The starting design was an antibody Fv that sat against a barstar (barnase inhibitor) domain-containing protein from Bacillales, on a site made mostly of loops. All structures and changes in binding described here were computed, and none was measured at the bench.

Target sequence: MKRRSCKAIIEWDKDPSLFPVNEWLRDIVVNFGKIENNRFYGDTWTVLVKVNKLIDDAWNTEADVAFIVDEAPWHLLEAGFSFNLWAGRDIATVRIL

Starting design: VH: QVQLQESGPGLVKPSETLSLTCTVSGFDISKAAIHWVRQAPGKGLEWLGVIDGEGSTKYNTPFTSRLTISVDTSKNQFSLKLSSVTAADTAVYYCARGNEYAIEHWGQGTLVTVSS VL: EIVLTQSPDFQSVTPKEKVTITCRASQSVSNFLHWYQQKPDQSPKLLIKHATTLMSGIPSRFSGSGSGTDFTLTINSLEAEDAATYYCQQSNIFPWTFGQGTKLEIK

Predicted structure:
């Protein structure tokens, strides 16, 4: 069964090499509200990330991104939209293509 | 200037644990990945595993039960422990800095011989 | 696990000739394929990353090509210092794997 997804560019804040290529990464979330002192002040959504390709020397990757559930704010995933990925801290910036 | 230097005992007895240290400098270890690769005498390269500066690891399948790779960021050190060694574990062991899905900077390697 | 098969295992080559080494992957690795040179008693040295990108300081007689499953390392005019063992390596899928190596000798 093919998963609904959007194409994105992800700018990682570290070398992404431990993130396996062509596998869906889990345990990553986004909160479109506010995160202060490790508290989330809006709804938190799991973001699945699949790294497809390294595109430059600045830790930028092409990727597919998806939510797990239909109730997630899929309508926000339009070209030009940006958000941070969170896994205990901000680990990357995503830009939807 | 990126530098990596392996160190360890050189000789290990069968059934004991092989312990190696990789001391690094010249890059931000919190943003990097360190690979361990070995090479038995006269043989090819064998990837053992990788760790990042936050301690996340991936291991090659045959080693998942015997291999532990770790990091001590306060000492700029990465460590490898391989338990229950046999003569088949005799090799030169390399630590190397990965970047962008390639293994870019290699230490000089250290020979470990498993022998009675 | 992805198996990388290099050809040939060994080649003895006259200086200034063109050398071609191939690496075939058992399944696609996209462009996550890298080439290393290892001279006797030395550590491996990265020559080419991501199939085609020549690393800084590597002579322009080296080049890489291919994508997916079939890759080639080319040395356009072999020099004596190029006597070494050459390995391909993939980073598309964990565990990362190396080819079995290709030994080049000069003569």
């Amino acid at each position: 069964m093919k998963r609904r997804s959007c194409k994105a560019i992800i700018e990682w804040d570290k070398d992404p090499s431990l993130f396996p290529v062509n596998e869906w990464l889990r345990d990553i979330v986004v909160n479109f509200g506010k995160i202060e002192n490790n508290r989330f002040y809006g709804d938190t959504w799991t973001v699945l990330v699949k790294v497809n390709k390294l595109i430059d020397d600045a830790w930028n990757t092409e990727a597919d991104v998806a939510f797990i559930v239909d109730e997630a704010p899929w309508h926000l995933l339009e070209a030009g939209f940006s958000f941070n990925l969170w896994a205990g801290r901000d680990i990357a910036t995503v830009r939807i293509l | 200037q990126v530098q990596l230097q392996e160190s360890g005992p050189g000789l290990v007895k069968p059934s004991e644990t092989l312990s190696l240290t990789c001391t690094v400098s010249g890059f931000d270890i919190s943003k990097a990945a360190i690979h361990w690769v070995r090479q038995a005498p006269g043989k090819g390269l064998e990837w053992l595993g990788v760790i990042d500066g936050e301690g996340s690891t991936k291991y090659n399948t045959p080693f998942t039960s015997r291999l532990t790779i770790s990091v001590d960021t306060s000492k700029n050190q990465f460590s490898l422990k391989l338990s229950s060694v046999t003569a088949a574990d005799t090799a030169v062991y390399y630590c190397a800095r990965g970047n962008e899905y390639a293994i870019e900077h290699w230490g000089q390697g250290t020979l470990v011989t498993v022998s009675s | 696990e992805i198996v990388l098969t290099q050809s040939p295992d060994f080649q003895s080559v006259t200086p200034k000739e063109k050398v071609t080494i191939t690496c075939r992957a058992s399944q696609s690795v996209s462009n996550f394929l890298h080439w290393y040179q290892q001279k006797p008693d030395q550590s491996p040295k990265l020559l080419i990353k991501h199939a085609t990108t020549l690393m800084s300081g590597i002579p322009s007689r080296f080049s890489g090509s291919g994508s997916g499953t079939d890759f080639t390392l080319t040395i356009n005019s072999l020099e004596a210092e190029d006597a070494a063992t050459y390995y391909c390596q993939q980073s598309n899928i964990f565990p990362w794997t190396f080819g079995q190596g290709t030994k080049l000798e000069i003569k």

Numbering is sequential along each chain rather than by an antibody scheme, and residues without a heavy-chain or light-chain label belong to the target.

The target loop from D13 to E23 supplied most of the site. In CDR-H1, heavy-chain K31 lay against K14 and W59. In CDR-H2, heavy-chain D52 and heavy-chain E54 formed salt bridges with K14, the latter also reaching R89. In CDR-H3, heavy-chain E100 rested on L54 and D57, while heavy-chain Y101 lay along P16, S17 and V21. Light-chain aromatics covered S17, L18, P20 and V21, and light-chain K49, in the framework, paired with D57.

The first variant, heavy-chain K31->S, was predicted to be strongly deleterious. Besides lying against K14 and W59, the lysine had hydrogen-bonded to the D13 backbone, and its own backbone had bonded to that of D15. With serine, the antibody could not be placed reliably, perhaps because so short a side chain cannot span this patch.

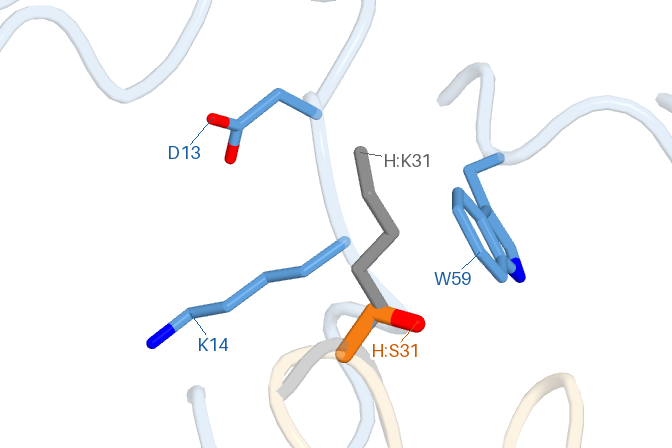
Heavy-chain K31->S laid onto the earlier pose, with the old side chain in gray, the new one in orange and target D13, K14 and W59 in blue. Throughout, dashed lines are the polar contacts of just the one model drawn; a bond that most other predictions lack is treated as absent in the text.

Heavy-chain E100->G was predicted to be strongly beneficial and became the best design so far. The glutamate had made backbone hydrogen bonds to D15 and S17, but had held its carboxylate close to that of D57. Glycine kept only the bond to D15. Nearby, heavy-chain K31 traded its bond to the D13 backbone for packing and a salt bridge with that residue, and heavy-chain A33 settled against D15. Relief of charge repulsion, and possibly of crowding, seemed to outweigh the lost contacts.

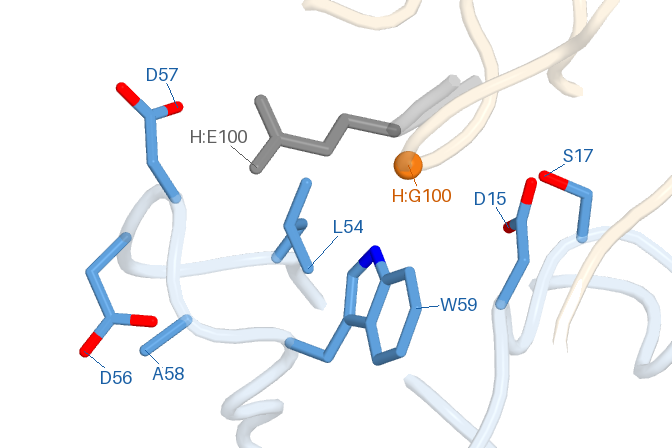
Heavy-chain E100->G among target D15, S17, L54, D57 and W59.

Adding light-chain I93->K in CDR-L3 brought a further predicted benefit, and this edit was also carried forward. Neither isoleucine nor lysine made a consistent contact with the target in these models, so the contacts did not explain the gain.

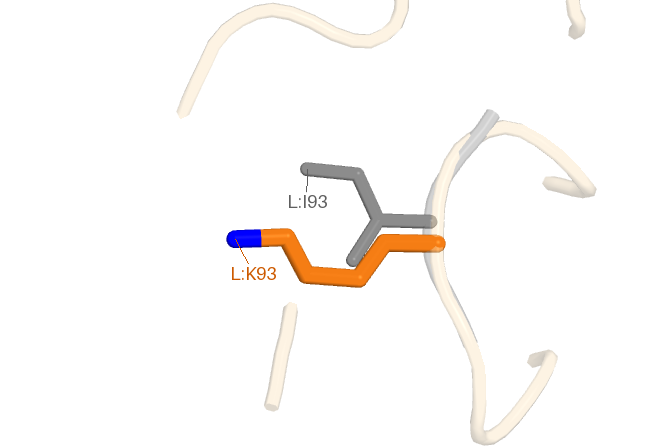
Light-chain I93->K, with no target residue near enough to draw.

On that background, heavy-chain Y101->L was predicted to be severely deleterious. The tyrosine had packed against P16, S17 and V21 and hydrogen-bonded to the backbone of P16 and F19, whereas the leucine variant gave no dependable binding mode. Leucine is hydrophobic but has neither a flat ring nor a hydroxyl, a combination that probably suited a loop presenting both nonpolar surface and exposed backbone.

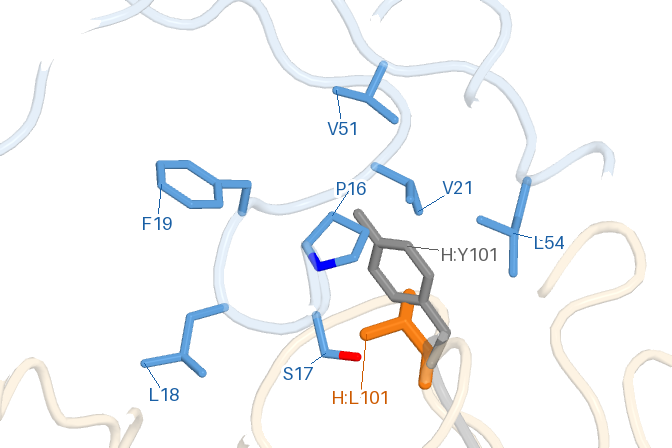
Heavy-chain Y101->L laid onto the earlier pose, beside target P16, S17, F19 and V21.

Heavy-chain D52->N also came out as strongly deleterious in the prediction. The aspartate had touched K14 and L18 and formed a salt bridge with K14. Asparagine held no lasting contact, the antibody shifted, and heavy-chain K31 lost its hold on D13. Since the two side chains are nearly the same size, the missing negative charge was the likely cause.

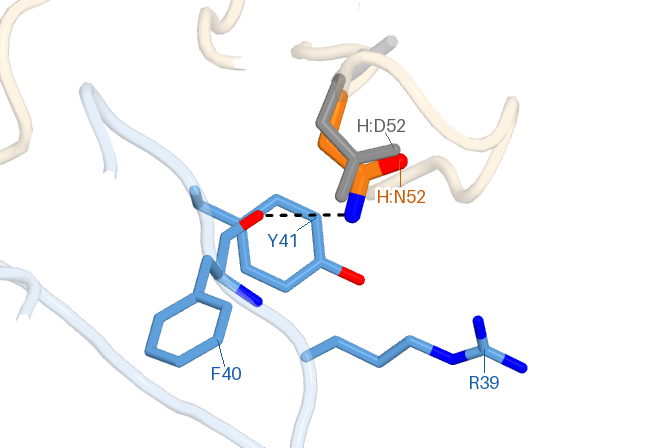
Heavy-chain D52->N, with the old binder laid onto the new pose near target R39, F40 and Y41.

Heavy-chain T57->V was predicted to be neutral and was not kept. Both side chains only grazed L18 from CDR-H2, although heavy-chain D52 lost its packing against K14. Exchanging a hydroxyl for a methyl apparently mattered little at this edge of the interface.

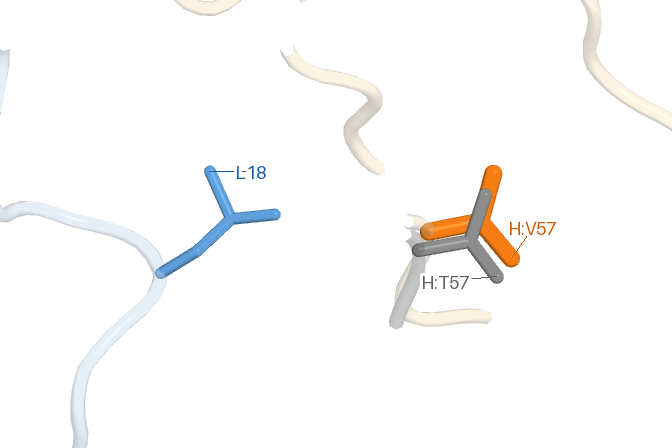
Heavy-chain T57->V next to target L18.

The next variant combined heavy-chain K31->W, heavy-chain E54->V and light-chain W96->L, and its predicted effect was strongly deleterious. The antibody adopted a different pose, with the new tryptophan lying among W12, D13, K14, F19, R89 and I91 and bonding to the I91 backbone. The lysine's salt bridge to D13 was gone. Valine touched K14 but could not replace the glutamate's bridges to K14 and R89, and leucine lost the contact that light-chain W96 had made with S17. No single edit could be assigned the blame.

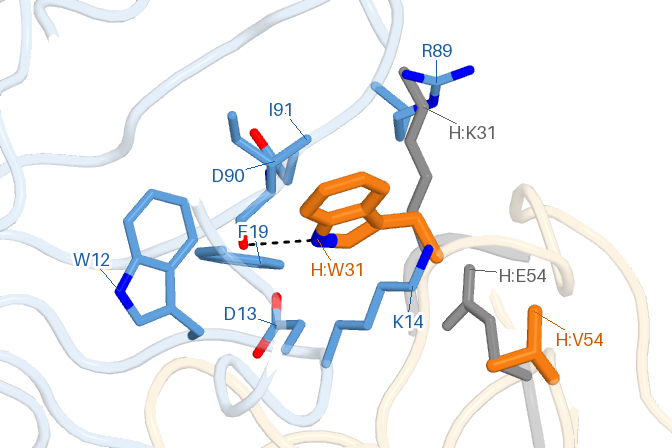
Heavy-chain K31->W and heavy-chain E54->V, with the old binder laid onto the new pose near target W12, D13, K14, R89 and I91.

Heavy-chain K31->Y, made alone, was predicted to be highly deleterious. Where lysine had packed against D13, K14 and W59 and paired with the D13 carboxylate, tyrosine left the placement of the antibody uncertain. Taken with the serine and tryptophan variants, this suggested that bulk was no substitute for a flexible chain ending in a positive charge.

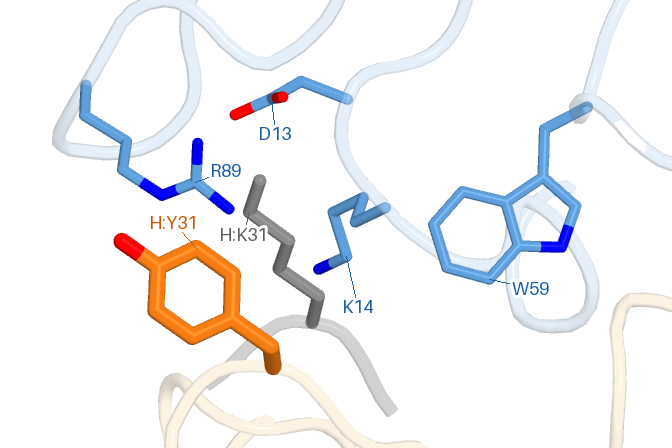
Heavy-chain K31->Y laid onto the earlier pose, with target D13, K14, W59 and R89.

Together, heavy-chain D52->N, heavy-chain E54->D and light-chain N92->R were predicted to be strongly deleterious. The new asparagine still touched L18 but let go of K14, and the new aspartate bridged to K14 without reaching R89. In CDR-L3, arginine lay against V21 and N22 in place of a hydrogen bond to N22. Heavy-chain D52->N had been damaging alone and was the obvious suspect, though the other edits were not tested singly.

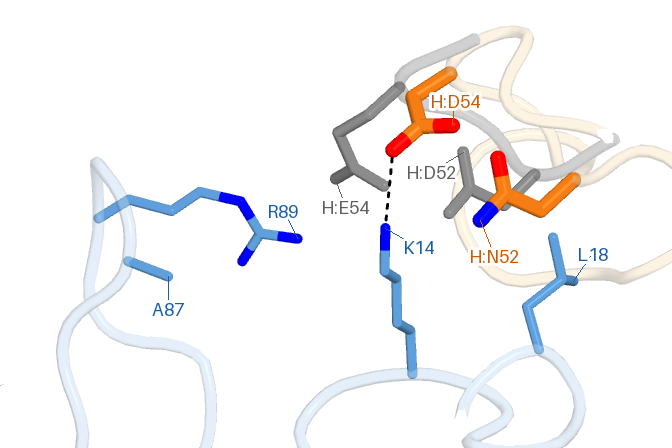
Heavy-chain D52->N and heavy-chain E54->D near target K14, L18, A87 and R89.

For heavy-chain D52->W, the predicted effect was deleterious. Tryptophan packed against S17 and L18 and hydrogen-bonded to S17, but gave up the salt bridge to K14. Heavy-chain E54 also lost its bridges to K14 and R89, heavy-chain V50 left L18, and heavy-chain E104 came near the like-charged D57. The new contacts may have partly offset the missing charge, which would explain a milder penalty than with asparagine.

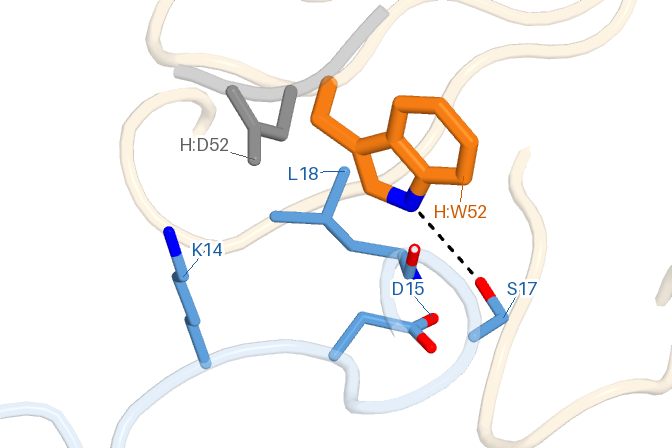
Heavy-chain D52->W with target K14, D15, S17 and L18.

A variant carrying heavy-chain V50->K, heavy-chain D52->R and heavy-chain S56->A was predicted to be severely deleterious. All the original residues had touched L18, the serine only lightly, and the aspartate had paired with K14. No convincing complex emerged afterwards. Placing positive charges beside K14 and the nonpolar L18 was plausibly unfavorable, although the edits' contributions could not be separated.

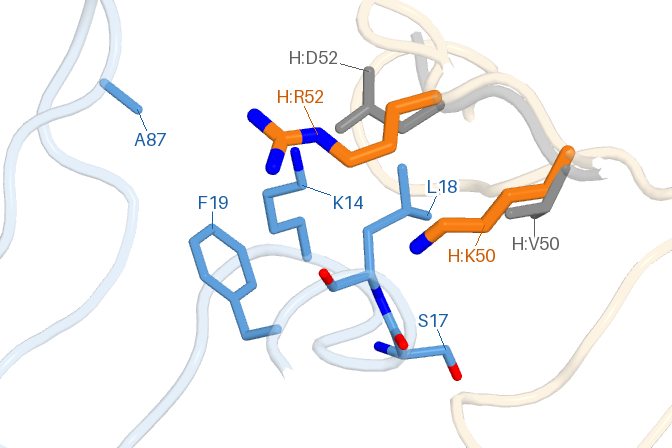
Heavy-chain D52->R and heavy-chain V50->K laid onto the earlier pose, near target K14, S17, L18 and F19.

In CDR-H3, heavy-chain G100->K was predicted to be strongly deleterious. The glycine's backbone bond to D15 disappeared, and in a different pose the lysine lay against W12, D13 and I91 to T93, forming a salt bridge with D90. One might have expected a positive charge to suit D57, but the poor showing of both lysine and glutamate suggested that long, charged side chains fitted badly here.

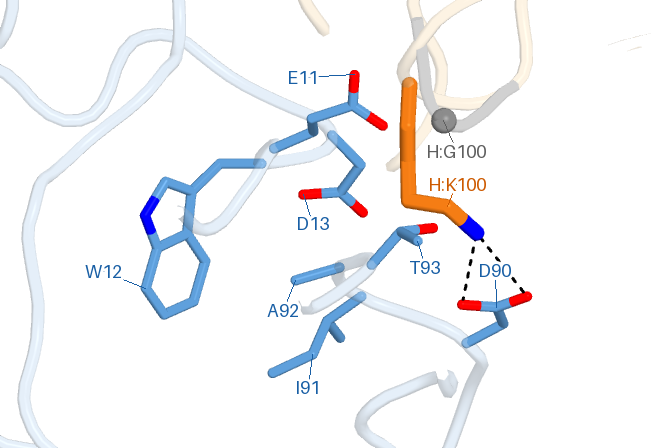
Heavy-chain G100->K, with the old binder laid onto the new pose near target W12, D13, D90 and I91.

At the same position, heavy-chain G100->P was predicted to be neutral, so glycine stayed. Proline, which has no backbone NH, replaced the hydrogen bond to D15 with packing against D15, P16, L54 and W59. Heavy-chain Y101 gained contact with L54 but lost its bond to P16, and heavy-chain N99 lost its bonds to D15 and W59. The added packing seemed roughly to balance the lost hydrogen bonds.

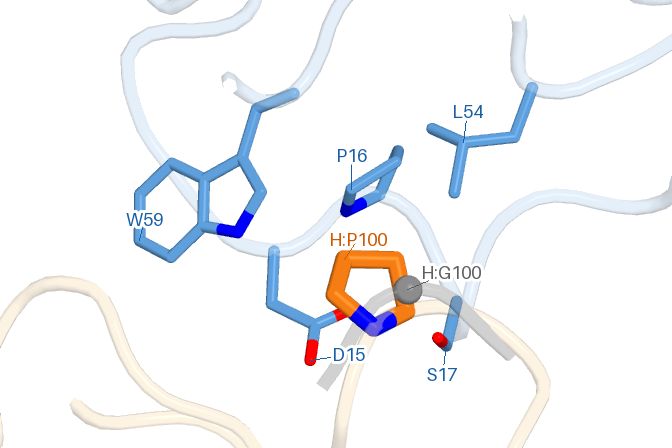
Heavy-chain G100->P among target D15, P16, S17, L54 and W59.

The combination of heavy-chain E54->D, light-chain S30->E and light-chain F32->L was predicted to be beneficial, and all three entered the best design so far. This time the shorter aspartate kept the salt bridges to both K14 and R89. In CDR-L1, glutamate hydrogen-bonded to N22 where serine had made no regular contact, while leucine retained the phenylalanine's contact with V21 but not with K53. Heavy-chain Y101 gained packing against L54 as light-chain H50 lost it. Light-chain N92 gave up its bond to N22, and heavy-chain D52 lost its packing against K14 while keeping the salt bridge. The gain could be credited only to the set.

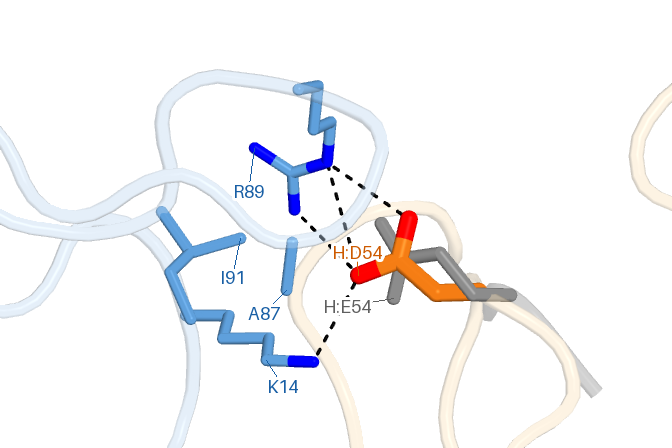
Heavy-chain E54->D with target K14, A87, R89 and I91.

Against that design, heavy-chain S30->G was predicted to be neutral and was not retained. Serine and glycine each just brushed R89, and a new contact between heavy-chain A33 and D15 brought no evident advantage. This CDR-H1 side chain appeared to contribute little.

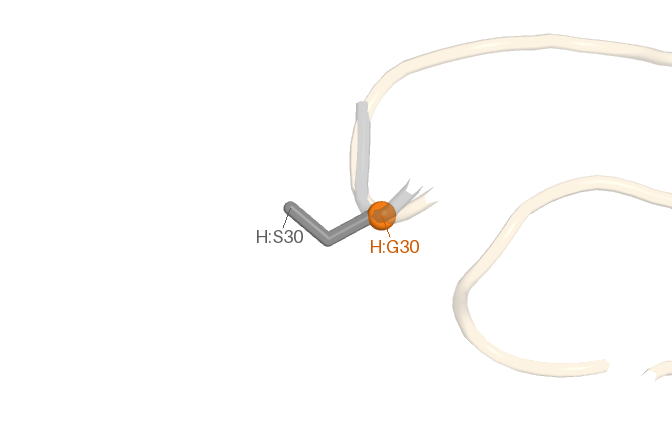
Heavy-chain S30->G, with no target residue within drawing distance.

Heavy-chain Y101->G was predicted to be strongly deleterious. The tyrosine's packing against P16, S17, V21 and L54 vanished along with its hydrogen bonds, and the antibody moved to another pose in which glycine only skimmed E11. As with leucine, the result suggested that the tyrosine anchored CDR-H3 on the target loop.

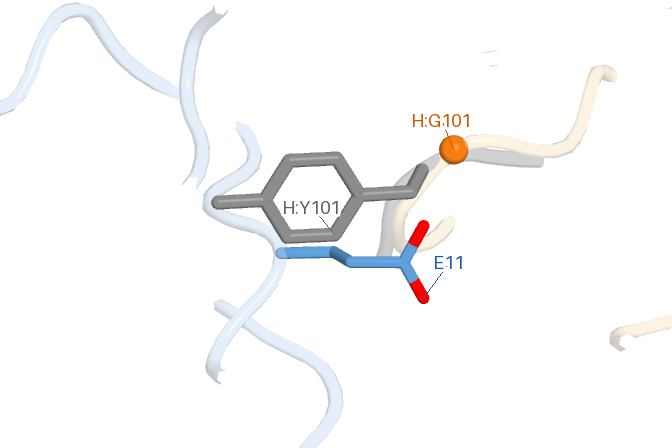
Heavy-chain Y101->G, with the old binder laid onto the new pose near target E11.

The best design overall carried heavy-chain E54->D and E100->G together with light-chain S30->E, F32->L and I93->K. Its predicted binding was far better than that of the start, and its interface was modelled with confidence. In this complex light-chain K93 formed a salt bridge with E23, a possible reason for its earlier benefit, although that contact had not been evident when the edit was made.

Final design: VH: QVQLQESGPGLVKPSETLSLTCTVSGFDISKAAIHWVRQAPGKGLEWLGVIDGDGSTKYNTPFTSRLTISVDTSKNQFSLKLSSVTAADTAVYYCARGNGYAIEHWGQGTLVTVSS VL: EIVLTQSPDFQSVTPKEKVTITCRASQSVENLLHWYQQKPDQSPKLLIKHATTLMSGIPSRFSGSGSGTDFTLTINSLEAEDAATYYCQQSNKFPWTFGQGTKLEIK

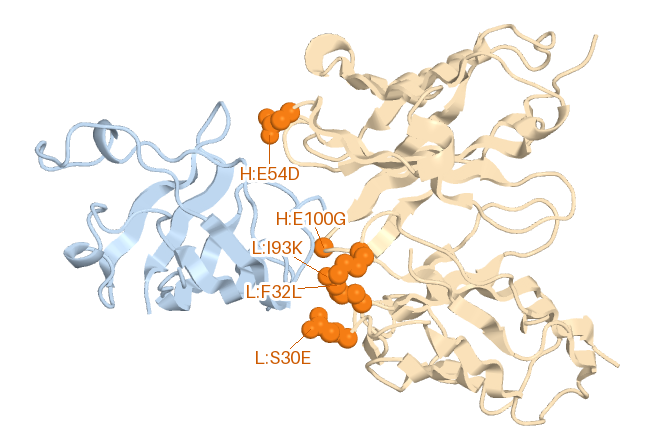
The whole final complex, with the target in pale blue, the binder in pale orange and side chains that differ from the start as orange spheres.

Against this target, the predictions favored a tyrosine at heavy-chain 101 to lie along the P16 to V21 stretch and bond to its backbone, and a lysine at heavy-chain 31 to pack against W59 and pair with D13. They favored acidic residues facing K14 and R89, with aspartate at heavy-chain 52 and either aspartate or glutamate at heavy-chain 54. Heavy-chain 100 did best with a compact, uncharged residue, glycine or proline. The best design also had nonpolar cover for S17, L18, P20 and V21 from heavy-chain 50 and light-chain 32, 94 and 96, and a glutamate at light-chain 30 facing N22, though none of these was tested alone. Lysine was preferred to isoleucine at light-chain 93, while heavy-chain 30 and 57 tolerated the modest changes tried. The changes to avoid, by these predictions, were removing or reversing the negative charge opposite K14, putting a long, charged side chain at heavy-chain 100, trading heavy-chain K31 for a small or aromatic residue, and stripping heavy-chain Y101 of its ring and hydroxyl.